Engineer: A tryptophan sits in a loop at this site on our target, an RNase H type-1 domain-containing protein from Alkalibacterium.

The target sequence is: MLKIYSDAAVSPKEKIAGAGLVIVGEDLYEQLSIPLSSIKDNHLAELIAFSHAVNWPIEQQRTDEWTIFHTDSQLVAEAIEKNHIKNSLYVEVFQSIMASLAHLSFYEIKWIPEKENKGADNLAKQALAKQRKSRK

The starting minibinder, 65 residues long, is: DDEEEEEEAEEVLPRLRELLRRAAIRQGMDPAEVEDEIDRLAEAAFRRYLRNPEARRKILRMLAQ

The two are predicted to dock like this:
């Protein structure tokens, strides 16, 4: 069983974002800090962070393992549950997420409060901080 | 036929639970210790079966194995 937490942090003025992933398995604990560039929209950053979470088990060839995705984004959780997103800005990344999810045998999307997602939040902020250092 | 589809749908959720119980055993898990996860994952898959034709086809293929 995999438990995957995703979150994003955005700096709109700098047009950068960071994604954070925490991945927990039976004998596995991974923390990923992923820089996202050319992004200023919070919802888009959350969707992109979630796409990285979905792609992780695919890239690891663990698509048959039970996977619980955790997000504090209501937009992400609702769009997947309804299989629909109306804002055209998000449609392309949303469709990519749904195509990736189709590779997974068993998964659930669980909405959690921000206070329960601090690990992923901190990793997303670290990705922002790394981008600021590299730009100097 | 609507009656055949309803009978098929009523059987899908218990079959998904059984599939997940077997998968737990294959992965070295005790099904009794993950019963809540089995129920939640089966119900999540069943909701996709009802709402998404592509998910329905995939689930029926998984259950036919």
């Amino acid at each position: 069983m995999l438990k995957i937490y995703s979150d994003a942090a955005v700096s709109p003025k700098e047009k950068i974002a960071g994604a954070g992933l925490v991945i927990v398995g039976e004998d596995l604990y991974e923390q990923l800090s992923i820089p996202l560039s050319s992004i200023k929209d919070n919802h888009l950053a959350e969707l992109i962070a979630f796409s990285h979470a979905v792609n992780w088990p695919i890239e690891q060839q663990r698509t048959d393992e039970w996977t619980i995705f955790h997000t504090d984004s209501q937009l992400v959780a609702e769009a997947i549950e309804k299989n629909h997103i109306k804002n055209s800005l998000y449609v392309e990344v949303f469709q990519s997420i749904m195509a990736s999810l189709a590779h997974l045998s068993f998964y659930e999307i669980k909405w959690i409060p921000e206070k329960e997602n601090k690990g992923a939040d901190n990793l997303a902020k670290q990705a922002l901080a790394k981008q600021r250092k590299s730009r100097k | 036929d609507d009656e055949e589809e309803e009978e098929e749908a009523e059987e899908v959720l218990p079959r998904l639970r059984e599939l997940l119980r077997r998968a737990a055993i294959r992965q070295g898990m005790d099904p009794a210790e993950v019963e809540d996860e089995i129920d939640r994952l089966a119900e999540a898959a069943f909701r996709r079966y009802l709402r998404n034709p592509e998910a329905r086809r995939k689930i029926l293929r998984m259950l036919a194995q």

Analyst: Every structure and binding outcome here is computed, and none is measured.

Engineer: Is M62Q, in the binder's third helix, bad news for binding?

Analyst: Yes, it is predicted to be. Met62 rests against the target's Ser105 and Phe106, and with glutamine the binder has no reliable placement. Losing a greasy contact may be more than this starting interface can absorb.

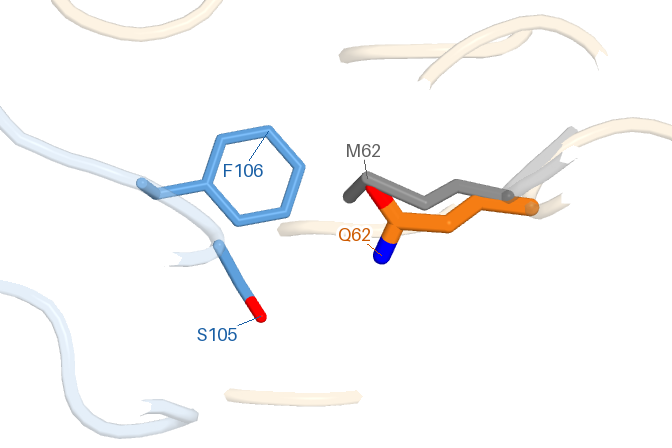
M62Q overlaid on the earlier pose near target Ser105 and Phe106, with the old side chain gray, the new one orange and target residues blue. These views use one predicted model apiece and draw its polar contacts as dashes; the text goes by what most predictions agree on, which may be fewer bonds.

Engineer: Give me a verdict on L20W in the first helix: tighter, looser or the same?

Analyst: Looser, by prediction. Leu20 lies against the target's Trp66 and Phe106, while the mutant's position is uncertain. Tryptophan is also hydrophobic, so bulk is the likelier problem.

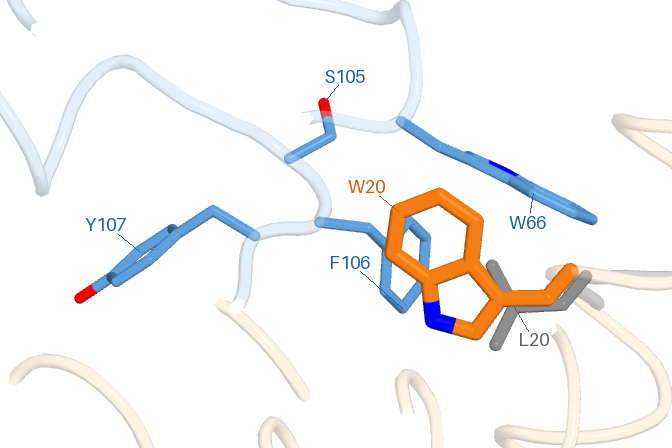
L20W overlaid on the earlier pose, with target Trp66, Ser105, Phe106 and Tyr107.

Engineer: Is binding preserved, improved or reduced following L41R in the second helix?

Analyst: Predicted binding is reduced. Leu41 nestles among the target's Trp66, Phe106 and Tyr107. Arginine yields no dependable complex, probably because burying a charge there is costly.

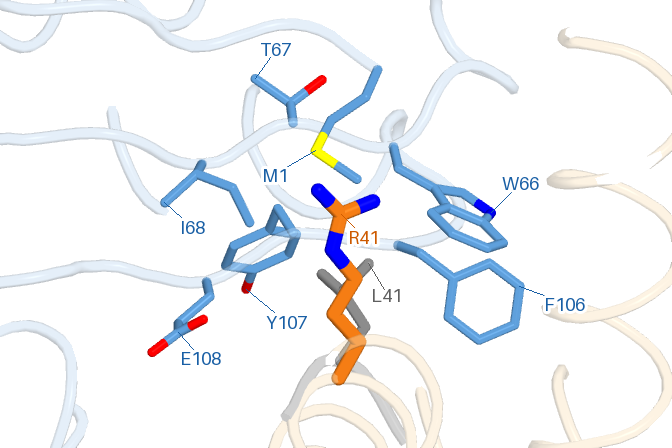
L41R overlaid on the earlier pose, with target residues including Trp66, Phe106 and Tyr107.

Engineer: Are L41M, K58Y and M62S together bad news?

Analyst: Neither good nor bad in the prediction, so the start remains the running best. Met41 keeps leucine's aromatic partners and adds target Glu108. Tyr58 trades lysine's hydrogen bonds to the target backbone at Ala102 and Leu104 for contact with His103. Ser62 replaces methionine's packing with hydrogen bonds to target Asp64 and Ser105.

Elsewhere, binder Gln27 and Met29 take over from Glu37 at target Met1, binder Arg48 shifts its backbone bond from target Tyr107 to Ser105, and binder Arg47 loses its salt bridge. Gains may offset losses, but the mutations' effects cannot be separated.

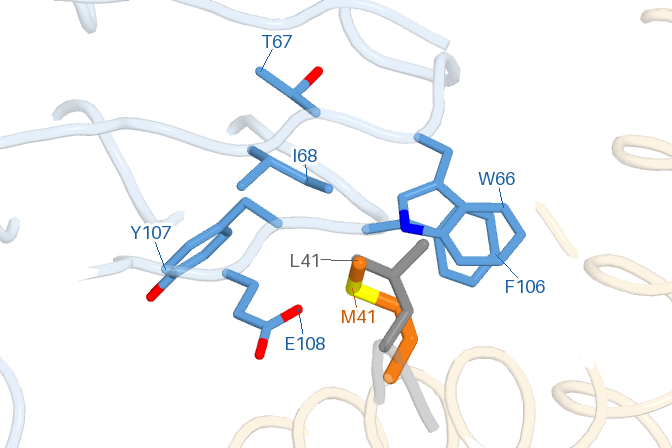
L41M with target residues including Trp66, Phe106, Tyr107 and Glu108.

Engineer: Tighter, looser or the same for Q27R, in the first helix?

Analyst: Tighter, as modelled, and this mutant becomes the running best. Gln27 has no lasting contact, Arg27 only grazes target Glu65 and Trp66, and binder Met29 slips off Trp66. A positive charge may suit that acidic loop, though the contacts hardly explain the gain.

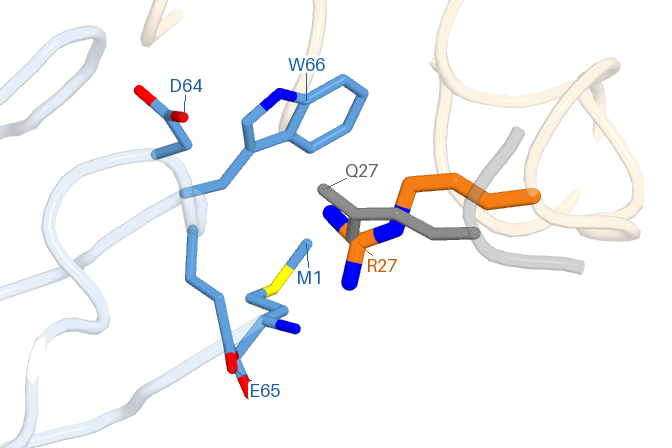
Q27R with target Met1, Asp64, Glu65 and Trp66.

Engineer: Does R48P, in the second helix, preserve, improve or reduce binding?

Analyst: It greatly reduces predicted binding. Arg48 lies along target Tyr107 and hydrogen-bonds to its backbone. Proline cannot donate that bond and may kink the helix, and no convincing arrangement emerges.

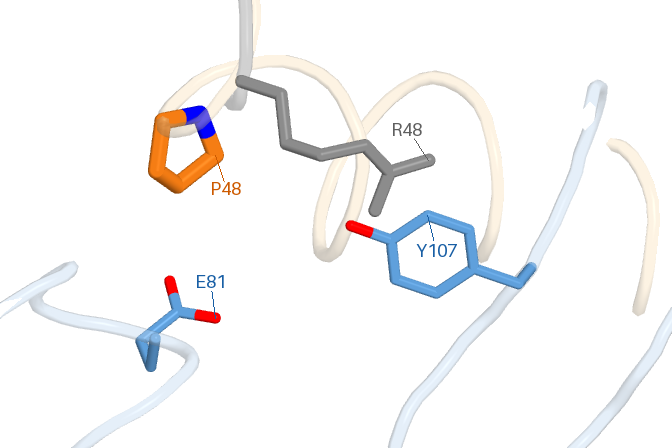
R48P overlaid on the earlier pose, with target Glu81 and Tyr107.

Engineer: May I ask whether K58P, in the third helix, is bad news?

Analyst: Yes, very bad news in the prediction. Lys58 reaches the target backbone at Ala102 and Leu104, whereas the mutant cannot be placed with confidence. Both the missing hydrogen bonds and helix distortion could contribute.

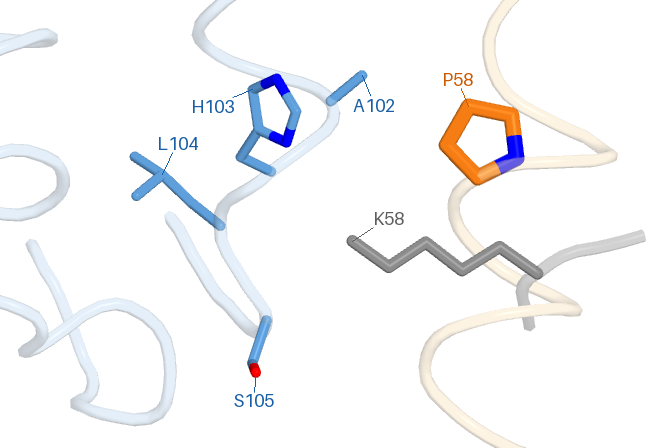
K58P with target Ala102, His103, Leu104 and Ser105.

Engineer: What is the verdict on L41Q?

Analyst: Far looser, as computed. Leucine's fit against target Trp66, Phe106 and Tyr107 gives way to an uncertain pose. Glutamine is neutral, which suggests that this patch disfavors polarity even without charge.

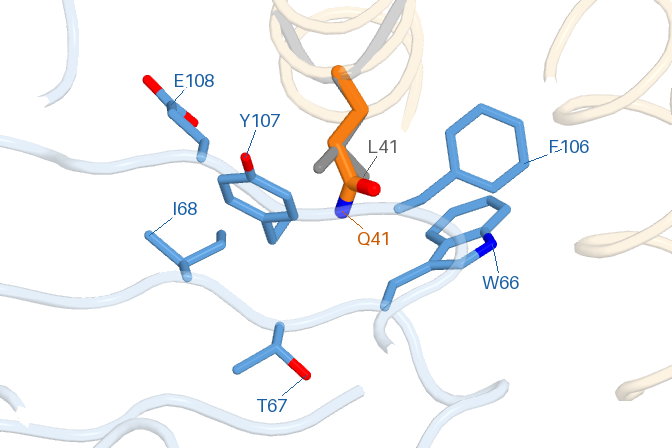
L41Q overlaid on the earlier pose, with target residues including Trp66, Phe106 and Tyr107.

Engineer: Is binding preserved, improved or reduced after R48N?

Analyst: Sharply reduced, by prediction, with no trustworthy pose. Asparagine can donate hydrogen bonds, but is probably too short to cover target Tyr107 and reach its backbone as arginine does.

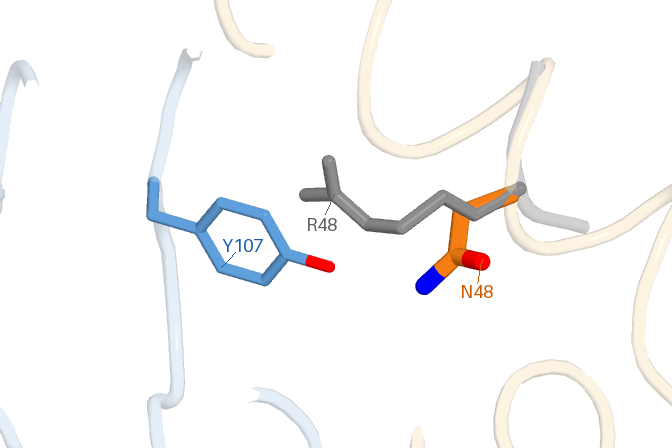
R48N overlaid on the earlier pose, with target Tyr107.

Engineer: Is A45L, in the second helix, bad news?

Analyst: Yes, binding is expected to weaken. Ala45 sits against target Phe106, and leucine leaves the docking unresolved. There seems to be room for only a small side chain.

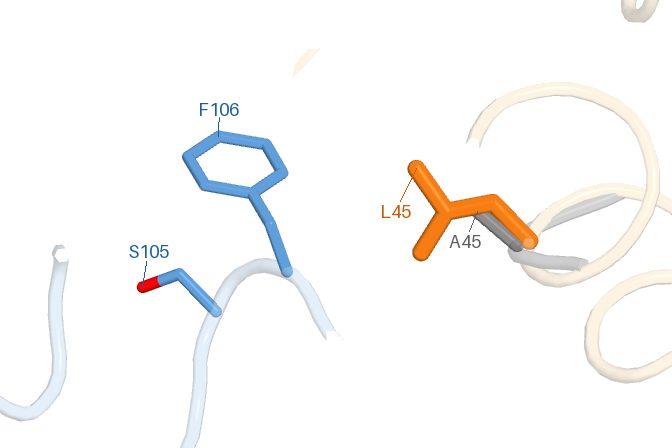
A45L with target Ser105 and Phe106.

Engineer: Your verdict on A23Q, in the first helix?

Analyst: Much tighter in the prediction, so it joins Q27R in the running best. Ala23 scarcely reaches target Trp66, while Gln23 hydrogen-bonds to it, and binder Met29 regains its contact with that ring. The longer polar side chain plausibly helps hold the tryptophan against its hydrophobic neighbors.

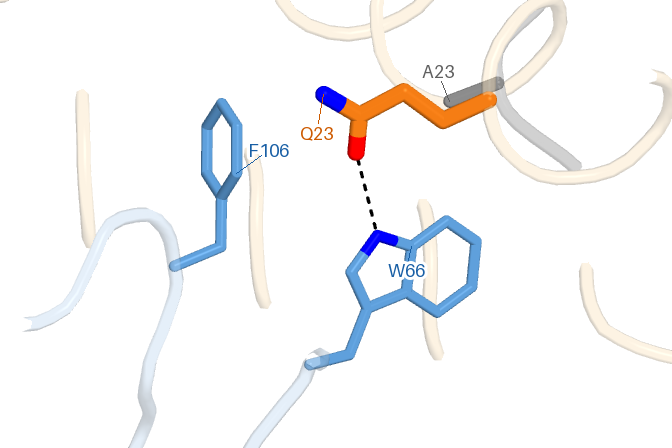
A23Q with target Trp66 and Phe106.

Engineer: Preserved, improved or reduced with R48I?

Analyst: Modelled binding is heavily reduced, and the binder finds no clear position. Isoleucine offers hydrophobic surface but lacks arginine's hydrogen bond to target Tyr107. Taken with proline and asparagine, it suggests a need for both reach and a donor.

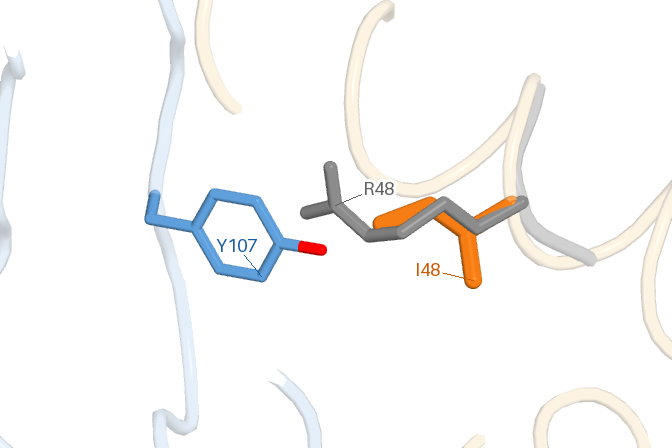
R48I overlaid on the earlier pose, with target Tyr107.

Engineer: Is M62Q bad news on the present running best?

Analyst: No, it is predicted to be neither good nor bad, and is not kept. Here Met62 touches target Phe106, and Gln62 retains that contact while bonding to the backbone of target Ser105. Perhaps the firmer hold around target Trp66 now makes this swap tolerable.

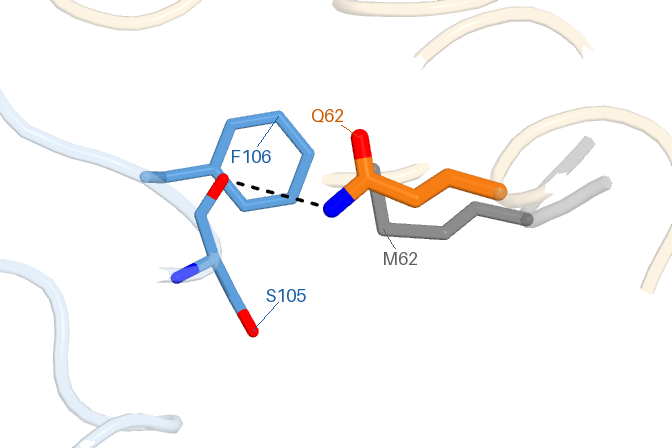
M62Q with target Ser105 and Phe106.

Engineer: Tighter, looser or the same with R40S, in the second helix?

Analyst: About the same, as computed. Arg40 leans on target Glu108 and forms a salt bridge with it, but also sits near the target's positive Lys110. Serine hydrogen-bonds to Glu108 without that repulsion, so the effects may cancel. Arg40 stays.

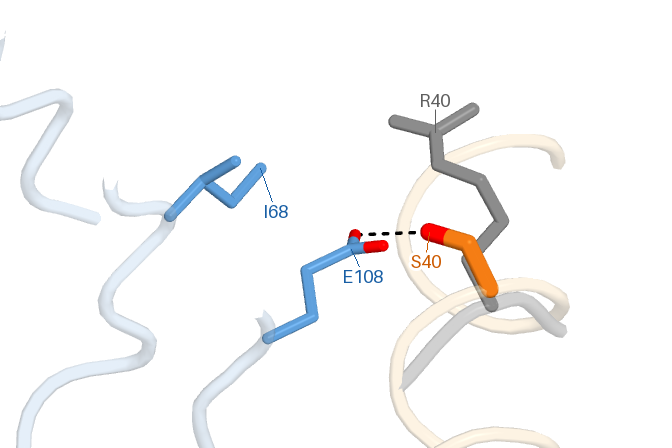
R40S with target Ile68 and Glu108.

Engineer: Does R47H, on that same helix, preserve, improve or reduce binding?

Analyst: Predicted binding is preserved, and the running best is unchanged. Arg47 forms a salt bridge with target Glu81, which histidine merely brushes, so that bridge appears dispensable.

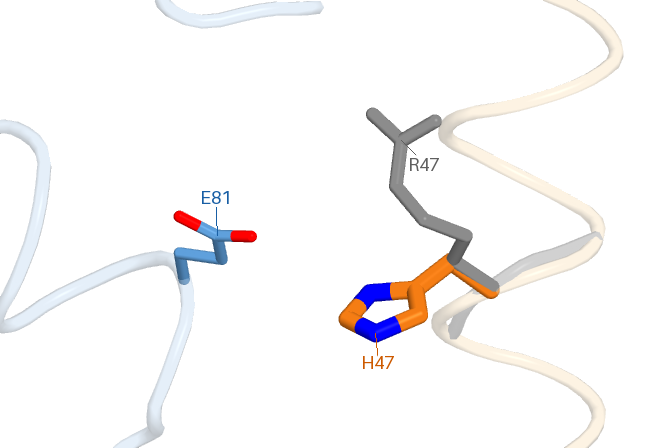
R47H with target Glu81.

Engineer: Is the combination of R40G, I59T and M62Q bad news?

Analyst: No, the prediction is good news, and all three enter the running best. Gly40 gives up the bridge to target Glu108 and escapes the repulsion from target Lys110. Position 59, in the third helix, has no persistent target contact before or after. Gln62 again adds a backbone bond to target Ser105 while still touching Phe106.

Binder Met29 and Glu33 also gain contact with target Met1, and Glu33 pairs with target Lys3. No single mutation earns the credit, and M62Q alone makes little difference.

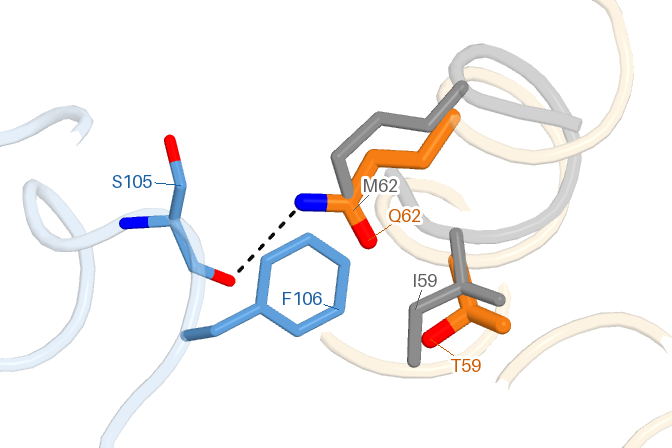
M62Q and I59T with target Ser105 and Phe106.

Engineer: What is the verdict on L41R in this background?

Analyst: Far looser, by prediction. Leu41 now touches target Ile68 as well as Trp66, Phe106 and Tyr107, and arginine again leaves no credible pose. The gains elsewhere apparently cannot pay for a charge in this hydrophobic cluster.

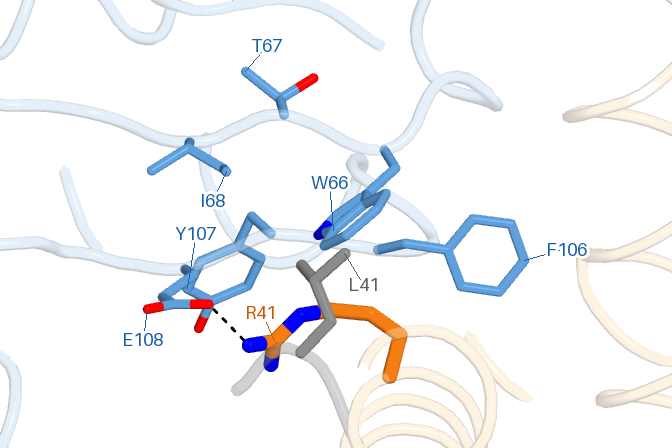
L41R overlaid on the earlier pose, with target residues including Trp66, Ile68, Phe106 and Tyr107.

Engineer: Is binding preserved, improved or reduced following R51M, in the second helix?

Analyst: Preserved, as modelled, and the mutation is not carried forward. Arg51 holds target Glu81 through a salt bridge and a backbone hydrogen bond. Methionine rests on target Lys82 instead, and binder Arg47 also loses its bridge. Those charge pairs may add little, or the new packing may compensate.

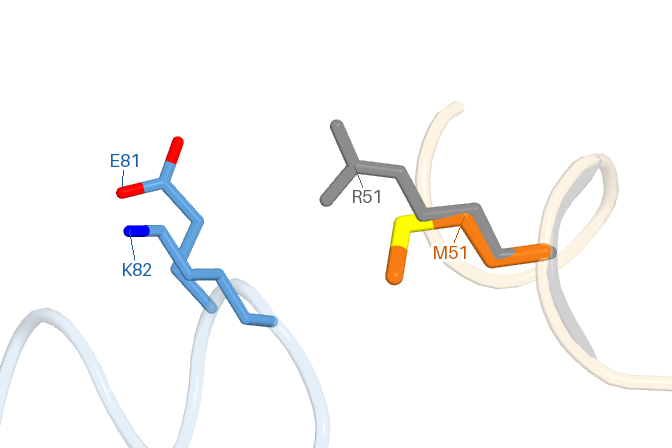
R51M with target Glu81 and Lys82.

Engineer: Which design comes out best overall?

Analyst: The one carrying A23Q, Q27R, R40G, I59T and M62Q. It is predicted to bind far better than the start, with a confidently modelled interface.

Its sequence is: DDEEEEEEAEEVLPRLRELLRRQAIRRGMDPAEVEDEIDGLAEAAFRRYLRNPEARRKTLRQLAQ

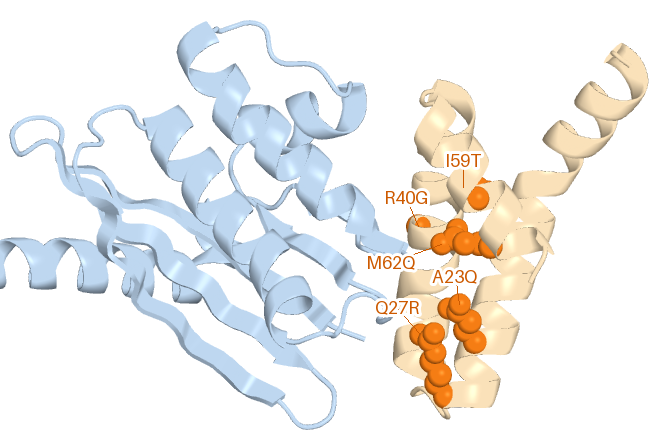
The whole final complex, with the target pale blue, the binder pale orange and side chains that differ from the start as orange spheres.

Engineer: What does this target want from a binder?

Analyst: The predictions favor a close hydrophobic fit around target Trp66 and Phe106. Binder Leu20 and Leu41 span both rings, Ala24, Met29, Val34 and Ile38 surround the tryptophan, and Leu16, Leu19 and a small Ala45 meet the phenylalanine.

Around that core, they favor long polar side chains. Binder Gln23 bonds to target Trp66, and in the final complex binder Arg27 pairs with target Asp64. Binder Arg48, Lys58 and Gln62 hydrogen-bond to the target's backbone. The salt bridges from binder positions 40, 47 and 51 look replaceable.

The things to avoid in the binder are polarity or charge at 41, extra bulk at 20 or 45, shorter replacements for Arg48, and proline at 48 or 58.